Student: How does a helix grip a surface made largely of alanine, glycine and a few greasy side chains? That is the site on this C_GCAxxG_C_C family protein from an Oscillospiraceae bacterium.

The target is: MLRHKLSVSEISAMFADGLSCSQVVLGQWADELGYDQEEAHRMASAFGGGMFRGDTCGAVTGALVAIGLKYGYSDDSPEKKDILMNKVAQFQKEFIEKMGSTVCRELVGYDFAQDGGLARAAASGRLMTFCPMAVATALELLDELM

The starting minibinder is: GLSPATLFMLQARIIMMLMYLAMLMEENGIDDDEVERRIEEIKKNEDPEETIALLKELIAEVYEMAAQQ

The two are predicted to dock like this:
């Protein structure tokens, strides 16, 4: 049963409301992970637009925060580190199999570090035709791994 | 002033809002002359914050129109 699933249409509405990929993914998991929605959105906001440079996709970074909140460590524990690293590796492997990359500019085809690149990506339609699928995929993978 | 990077982010958001609005109208068979007029008026607005606020209002109204069908 997919506990946190969102349709592409629902995700598109959230983008229109101003949420980034990372905010949508982490926000869907916030209650189960013990976080308030506003806190989750603030925490995830820095990862939007591939950290504003088209680097790691916000769907991936939002998912990694969720994985860290569930399986992470705050002490020097080799056992906890091993569990976390395996979950992260599994998520990224499956995400790459389904989407082709974890890097936003490779997925979208525009370099957000260049002036106007994000606006050009939006104008191409790519941010509304591709990125909701990336978010939906991340949420499905989290339902399977968590 | 807003930085150029921030202006590009606002431009991208406005574009995505317009695309979402068009998708919402198409999916629900909404073809309304007043809505189209407001879209064109909003596009002439040079203040991105005001443009976003106007688009939020229009999207909410179109959503209500879709719910009434």
């Amino acid at each position: 049963m997919l506990r946190h699933k969102l349709s592409v249409s629902e995700i598109s509405a959230m983008f229109a409301d101003g949420l980034s990929c990372s905010q949508v993914v982490l926000g869907q998991w916030a209650d189960e992970l013990g976080y308030d929605q506003e806190e989750a959105h603030r925490m995830a906001s820095a990862f939007g637009g591939g950290m504003f440079r088209g680097d790691t996709c916000g769907a991936v970074t939002g998912a990694l925060v969720a994985i860290g909140l569930k399986y992470g460590y705050s002490d020097d524990s080799p056992e906890k580190k091993d569990i976390l690293m395996n979950k992260v590796a599994q998520f990224q492997k499956e995400f790459i199999e389904k989407m082709g990359s974890t890097v936003c500019r490779e997925l979208v085809g525009y370099d957000f570090a260049q002036d106007g690149g994000l606006a050009r990506a939006a104008a191409s339609g790519r941010l509304m035709t591709f990125c909701p699928m990336a978010v939906a995929t991340a949420l499905e993978l989290l339902d399977e791994l968590m | 002033g807003l930085s150029p990077a921030t202006l590009f982010m606002l431009q991208a958001r406005i574009i995505m809002m317009l695309m979402y609005l068009a998708m919402l109208m198409e999916e629900n068979g909404i073809d309304d002359d007043e809505v189209e007029r407001r879209i064109e008026e909003i596009k002439k607005n040079e203040d991105p914050e005001e443009t976003i606020a106007l688009l939020k209002e229009l999207i909410a109204e179109v959503y209500e129109m879709a719910a009434q069908q």

Tutor: Each change to the binder is judged against the incumbent, the best design so far. All structures and outcomes are computed, not measured.

Student: Binder Glu27 grazes target Ser9. Is E27R a gain-of-affinity substitution?

Tutor: No, it reduces predicted affinity. The complex cannot be modelled reliably, and so slight a contact doesn't explain why.

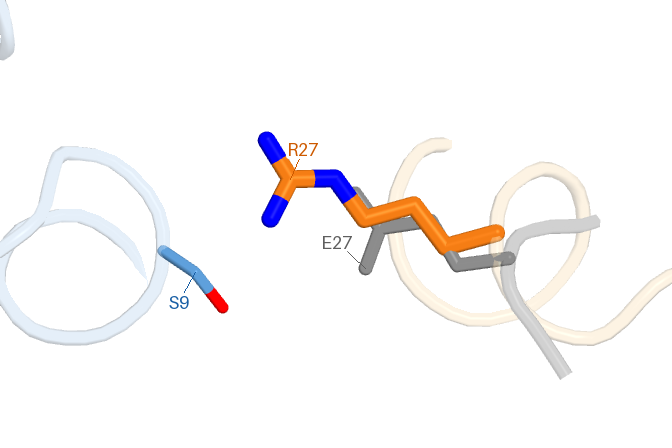
E27R beside target Ser9, with the old side chain gray, the new one orange and the target blue. The close-ups each come from a single predicted structure, whose polar contacts are dashed; a bond that most other predictions lack is treated as absent in the text.

Student: Binder Met17 rests on target Ala16. Would you expect M17A to destabilise the complex?

Tutor: Yes, severely, and no dependable binding geometry emerges. Alanine may be too short to cover that spot.

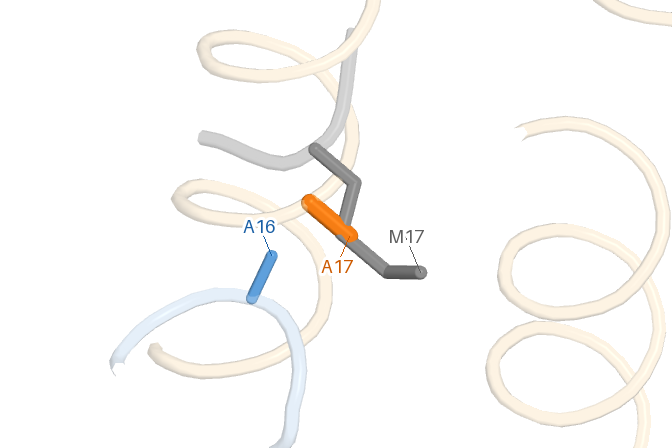
M17A with target Ala16.

Student: Binder Met19 lies against target Gly125 and Met128. Any binding benefit from M19Q?

Tutor: Yes, a predicted benefit. Glutamine hydrogen-bonds to the backbone of target Ala122, and binder Met16 gains target Phe15. An amide probably suits this exposed backbone better than a greasy tip. This variant becomes the incumbent.

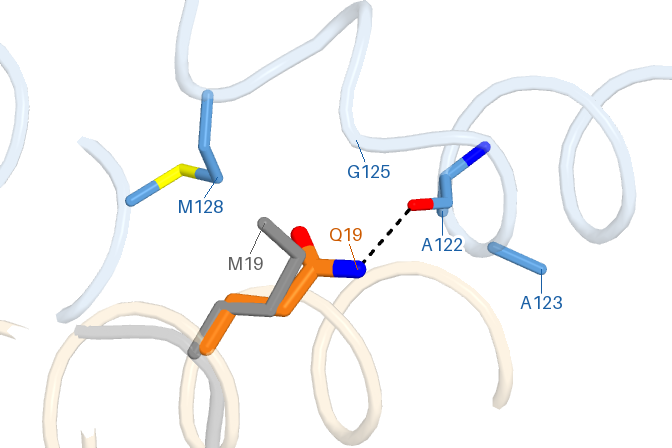
M19Q with target Ala122, Gly125 and Met128.

Student: Back at binder Glu27, just brushing target Ser9, does E27T raise affinity?

Tutor: No, predicted affinity is essentially unchanged. Threonine makes no lasting target contact, so glutamate seems dispensable, though the incumbent keeps it.

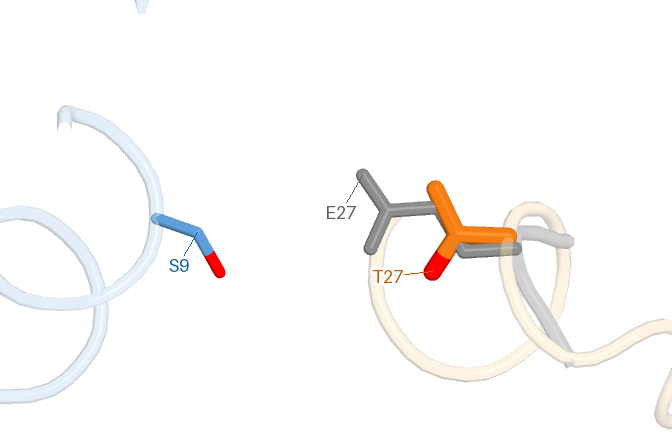
E27T with target Ser9.

Student: Binder Ala12 sits against target Leu118. Would A12L destabilise the complex?

Tutor: Yes, it likely would. Leucine still meets Leu118, but the binder shifts: its Phe8 finds new partners, its Met9 loses Leu118, and its Met16 loses target Met128. The extra bulk probably pushes the helix aside.

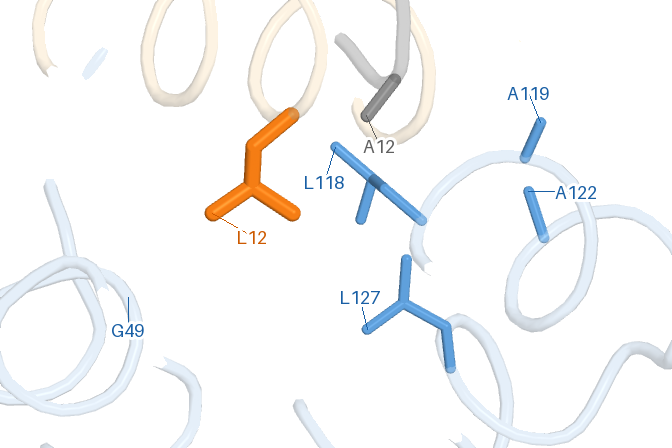
A12L with target Leu118, Ala122 and Leu127.

Student: Binder Tyr20 covers target Ser12, Ala13, Ala16 and Met128. Any benefit from Y20I?

Tutor: None. It's a major predicted liability. Isoleucine loses target Ala13, which binder Tyr63 picks up, and binder Arg13 lets go of target Asp17 and Gly18. The broad ring may steady this whole region.

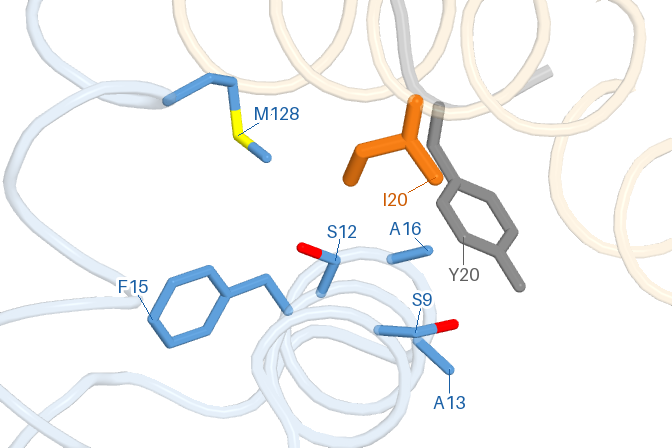
Y20I with target Ser12, Ala13, Ala16 and Met128.

Student: Is A12T, where the binder's alanine meets target Leu118, a gain in affinity?

Tutor: No, predicted affinity falls. Threonine keeps that contact, so contacts alone give no explanation. Together with leucine, it suggests room for only a small residue.

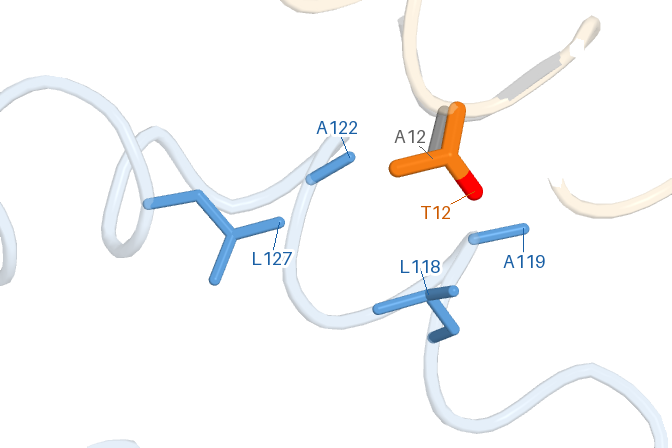
A12T with target Leu118 and Ala122.

Student: Binder Arg13 hydrogen-bonds to the backbone of target Ala16 and Asp17 and touches Gly18. Would you expect R13S to destabilise the complex?

Tutor: Yes, greatly, and the binder's placement becomes uncertain. A target helix ends here, exposing carbonyl oxygens that serine is probably too short to reach.

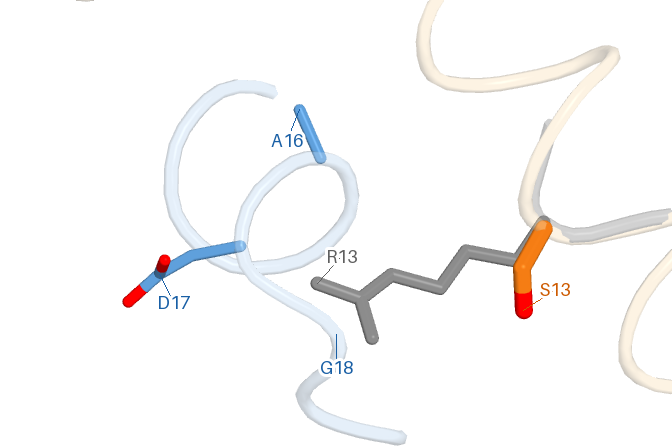
R13S with target Ala16, Asp17 and Gly18.

Student: Binder Met16 nestles among target Phe15, Leu127 and Met128. Any benefit from M16W?

Tutor: None, the predicted loss is large. Tryptophan adds target Cys131 and Pro132, but the binder moves and its Gln19 loses the bond to target Ala122. The rigid ring apparently fits only by displacing the helix.

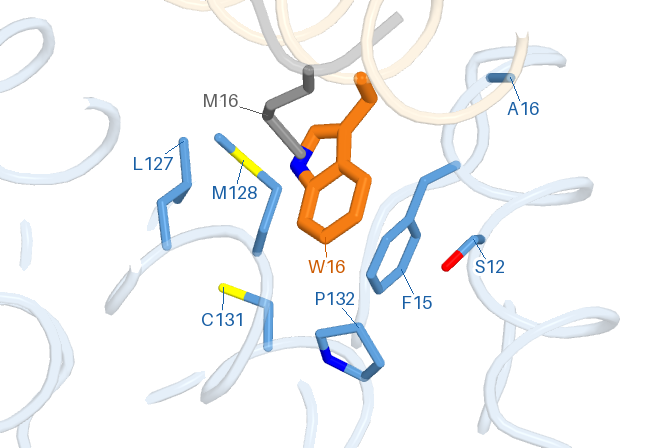
M16W with target Phe15, Leu127, Met128, Cys131 and Pro132.

Student: Binder Gln19 bonds to the backbone of target Ala122. Does Q19R gain affinity?

Tutor: No, predicted affinity drops sharply. Arginine lies against target Gly125 and Met128 without that bond, and binder Tyr20 loses Met128. It may simply be too long.

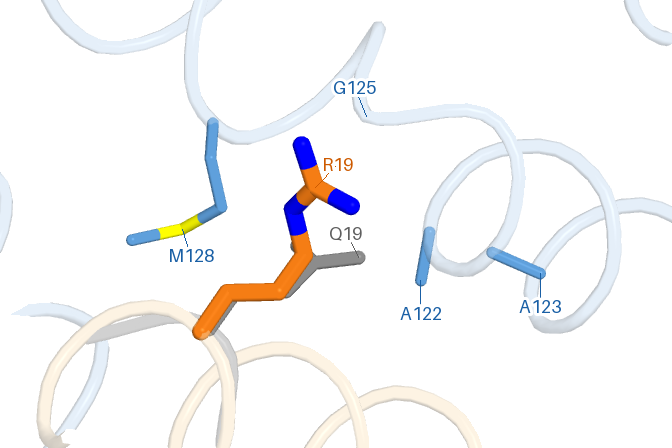
Q19R with target Ala122, Gly125 and Met128.

Student: Binder Phe8 leans on target Asp115 and Gly116. Would F8D destabilise the complex?

Tutor: No, the complex is likely stabilised. Aspartate touches target Gly116 and Leu118 and hydrogen-bonds to the backbone of Gly117, Leu118 and Ala119, while binder Ile15 gains Ala119. Those residues begin a helix, whose free NH groups the carboxylate probably caps. F8D joins M19Q in the incumbent.

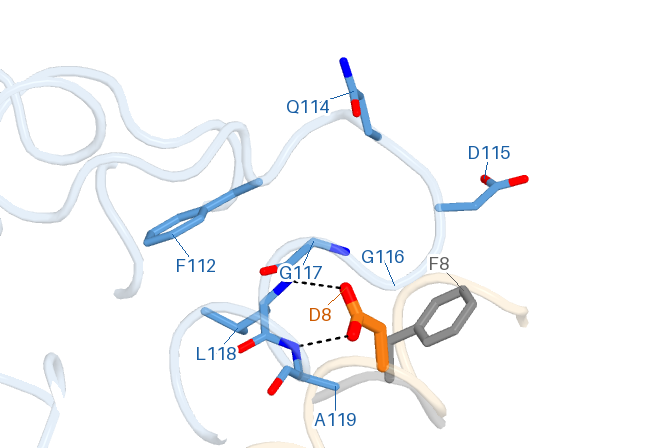
F8D with target Gly116, Gly117, Leu118 and Ala119.

Student: Any benefit from R13K, where the binder's arginine bonds to the backbone of target Ala16 and Asp17?

Tutor: None. It's a predicted liability. Lysine only skims those residues and Gly18. Positive charge seems insufficient without arginine's forked array of hydrogen-bond donors.

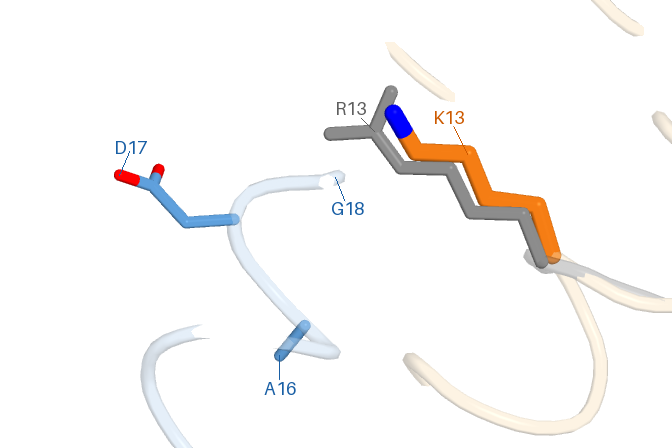
R13K with target Ala16, Asp17 and Gly18.

Student: Binder Met17 still rests on target Ala16. Is M17R a gain-of-affinity substitution?

Tutor: No, it lowers predicted affinity. The new arginine bonds to Ala16's backbone, but binder Arg13 loses both its backbone bonds and its contact with target Gly18. The two arginines may compete for one helix end.

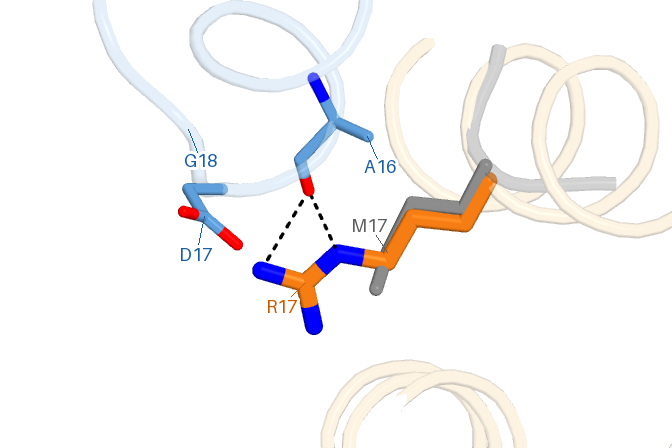
M17R with target Ala16, Asp17 and Gly18.

Student: Binder Ile15 spans target Ala119, Ala122 and Ala123. Would I15L destabilise the complex?

Tutor: No, stability likely stays about the same. Leucine keeps Ala122 and Ala123, so this shallow patch seems to accept either shape. The incumbent retains isoleucine.

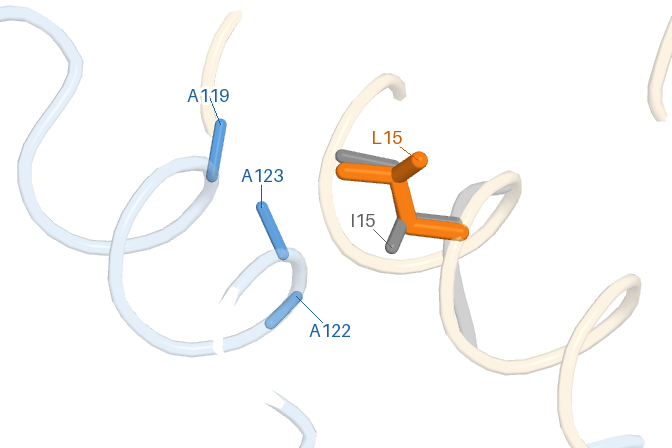
I15L with target Ala119, Ala122 and Ala123.

Student: Any benefit from R13Y, replacing the binder arginine that holds the backbone of target Ala16 and Asp17?

Tutor: None, it is predicted to hurt. Tyrosine touches and hydrogen-bonds to target Ala16 and Gly18, but misses Asp17, and binder Met17 loses Ala16. A neutral hydroxyl probably suits this helix end less well than guanidinium.

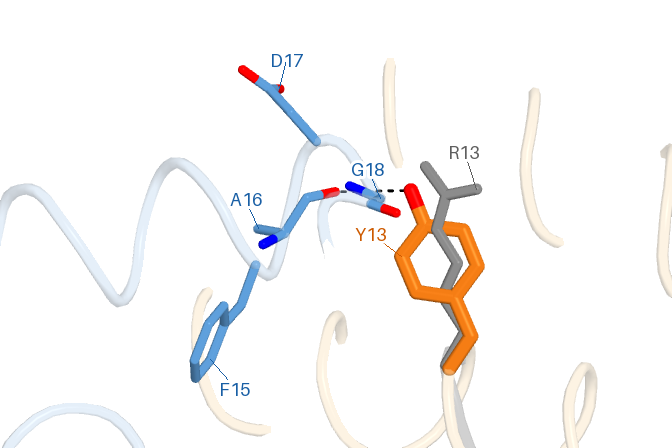
R13Y with target Ala16, Asp17 and Gly18.

Student: With Asp8 in the binder, its Gln19 bonds to target Ala122 and touches Met128. Does Q19R gain affinity in this setting?

Tutor: No, predicted affinity falls, though less steeply than before. Arginine bonds to the backbone of target Ala123 and touches Gly125. Again it misses Ala122, suggesting that where the bond lands matters.

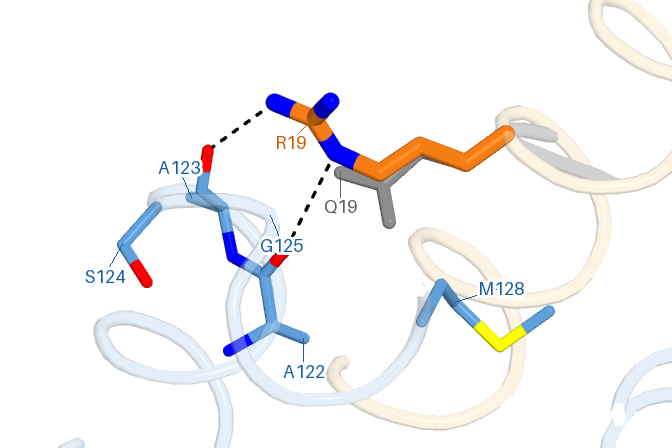
Q19R with target Ala122, Ala123, Gly125 and Met128.

Student: Tyr63, on the binder's third helix, hardly reaches target Ala13. Would you expect Y63R to destabilise the complex?

Tutor: No, the complex is likely stabilised. Arginine hydrogen-bonds to Ala13's backbone and forms a salt bridge with target Asp17. These links probably outweigh binder Tyr20 losing target Met128, and the change is kept.

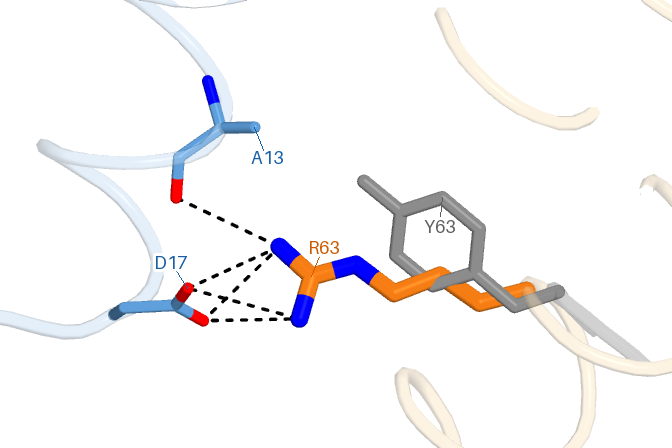
Y63R with target Ala13 and Asp17.

Student: Which design comes out best?

Tutor: The one carrying F8D, M19Q and Y63R. It is predicted to bind far better than the start, with a confidently modelled interface.

Its sequence is: GLSPATLDMLQARIIMMLQYLAMLMEENGIDDDEVERRIEEIKKNEDPEETIALLKELIAEVREMAAQQ

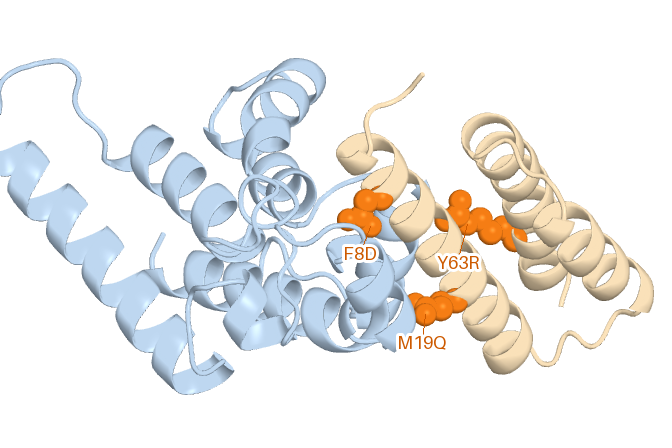
The final complex, with the target pale blue, the binder pale orange and the changed side chains as orange spheres.

Student: So what does this target want from a binder?

Tutor: The predictions favor a closely fitted nonpolar core, ringed by polar side chains that meet the target's backbone. On the binder's first helix, Asp8 caps the start of one target helix, Arg13 holds the end of another, and Gln19 bonds to target Ala122. From the third helix, Arg63 pairs with target Asp17.

In the core, they favor small alanine at binder position 12, isoleucine or leucine at 15, flexible methionine at 16 and broad tyrosine at 20. Methionine also beats both alternatives tried at 17, although it has no steady target contact in the final model.

They argue against extra bulk at 12 or 16, trimming 17 or 20, replacing Arg13, and putting arginine at 17, 19 or 27.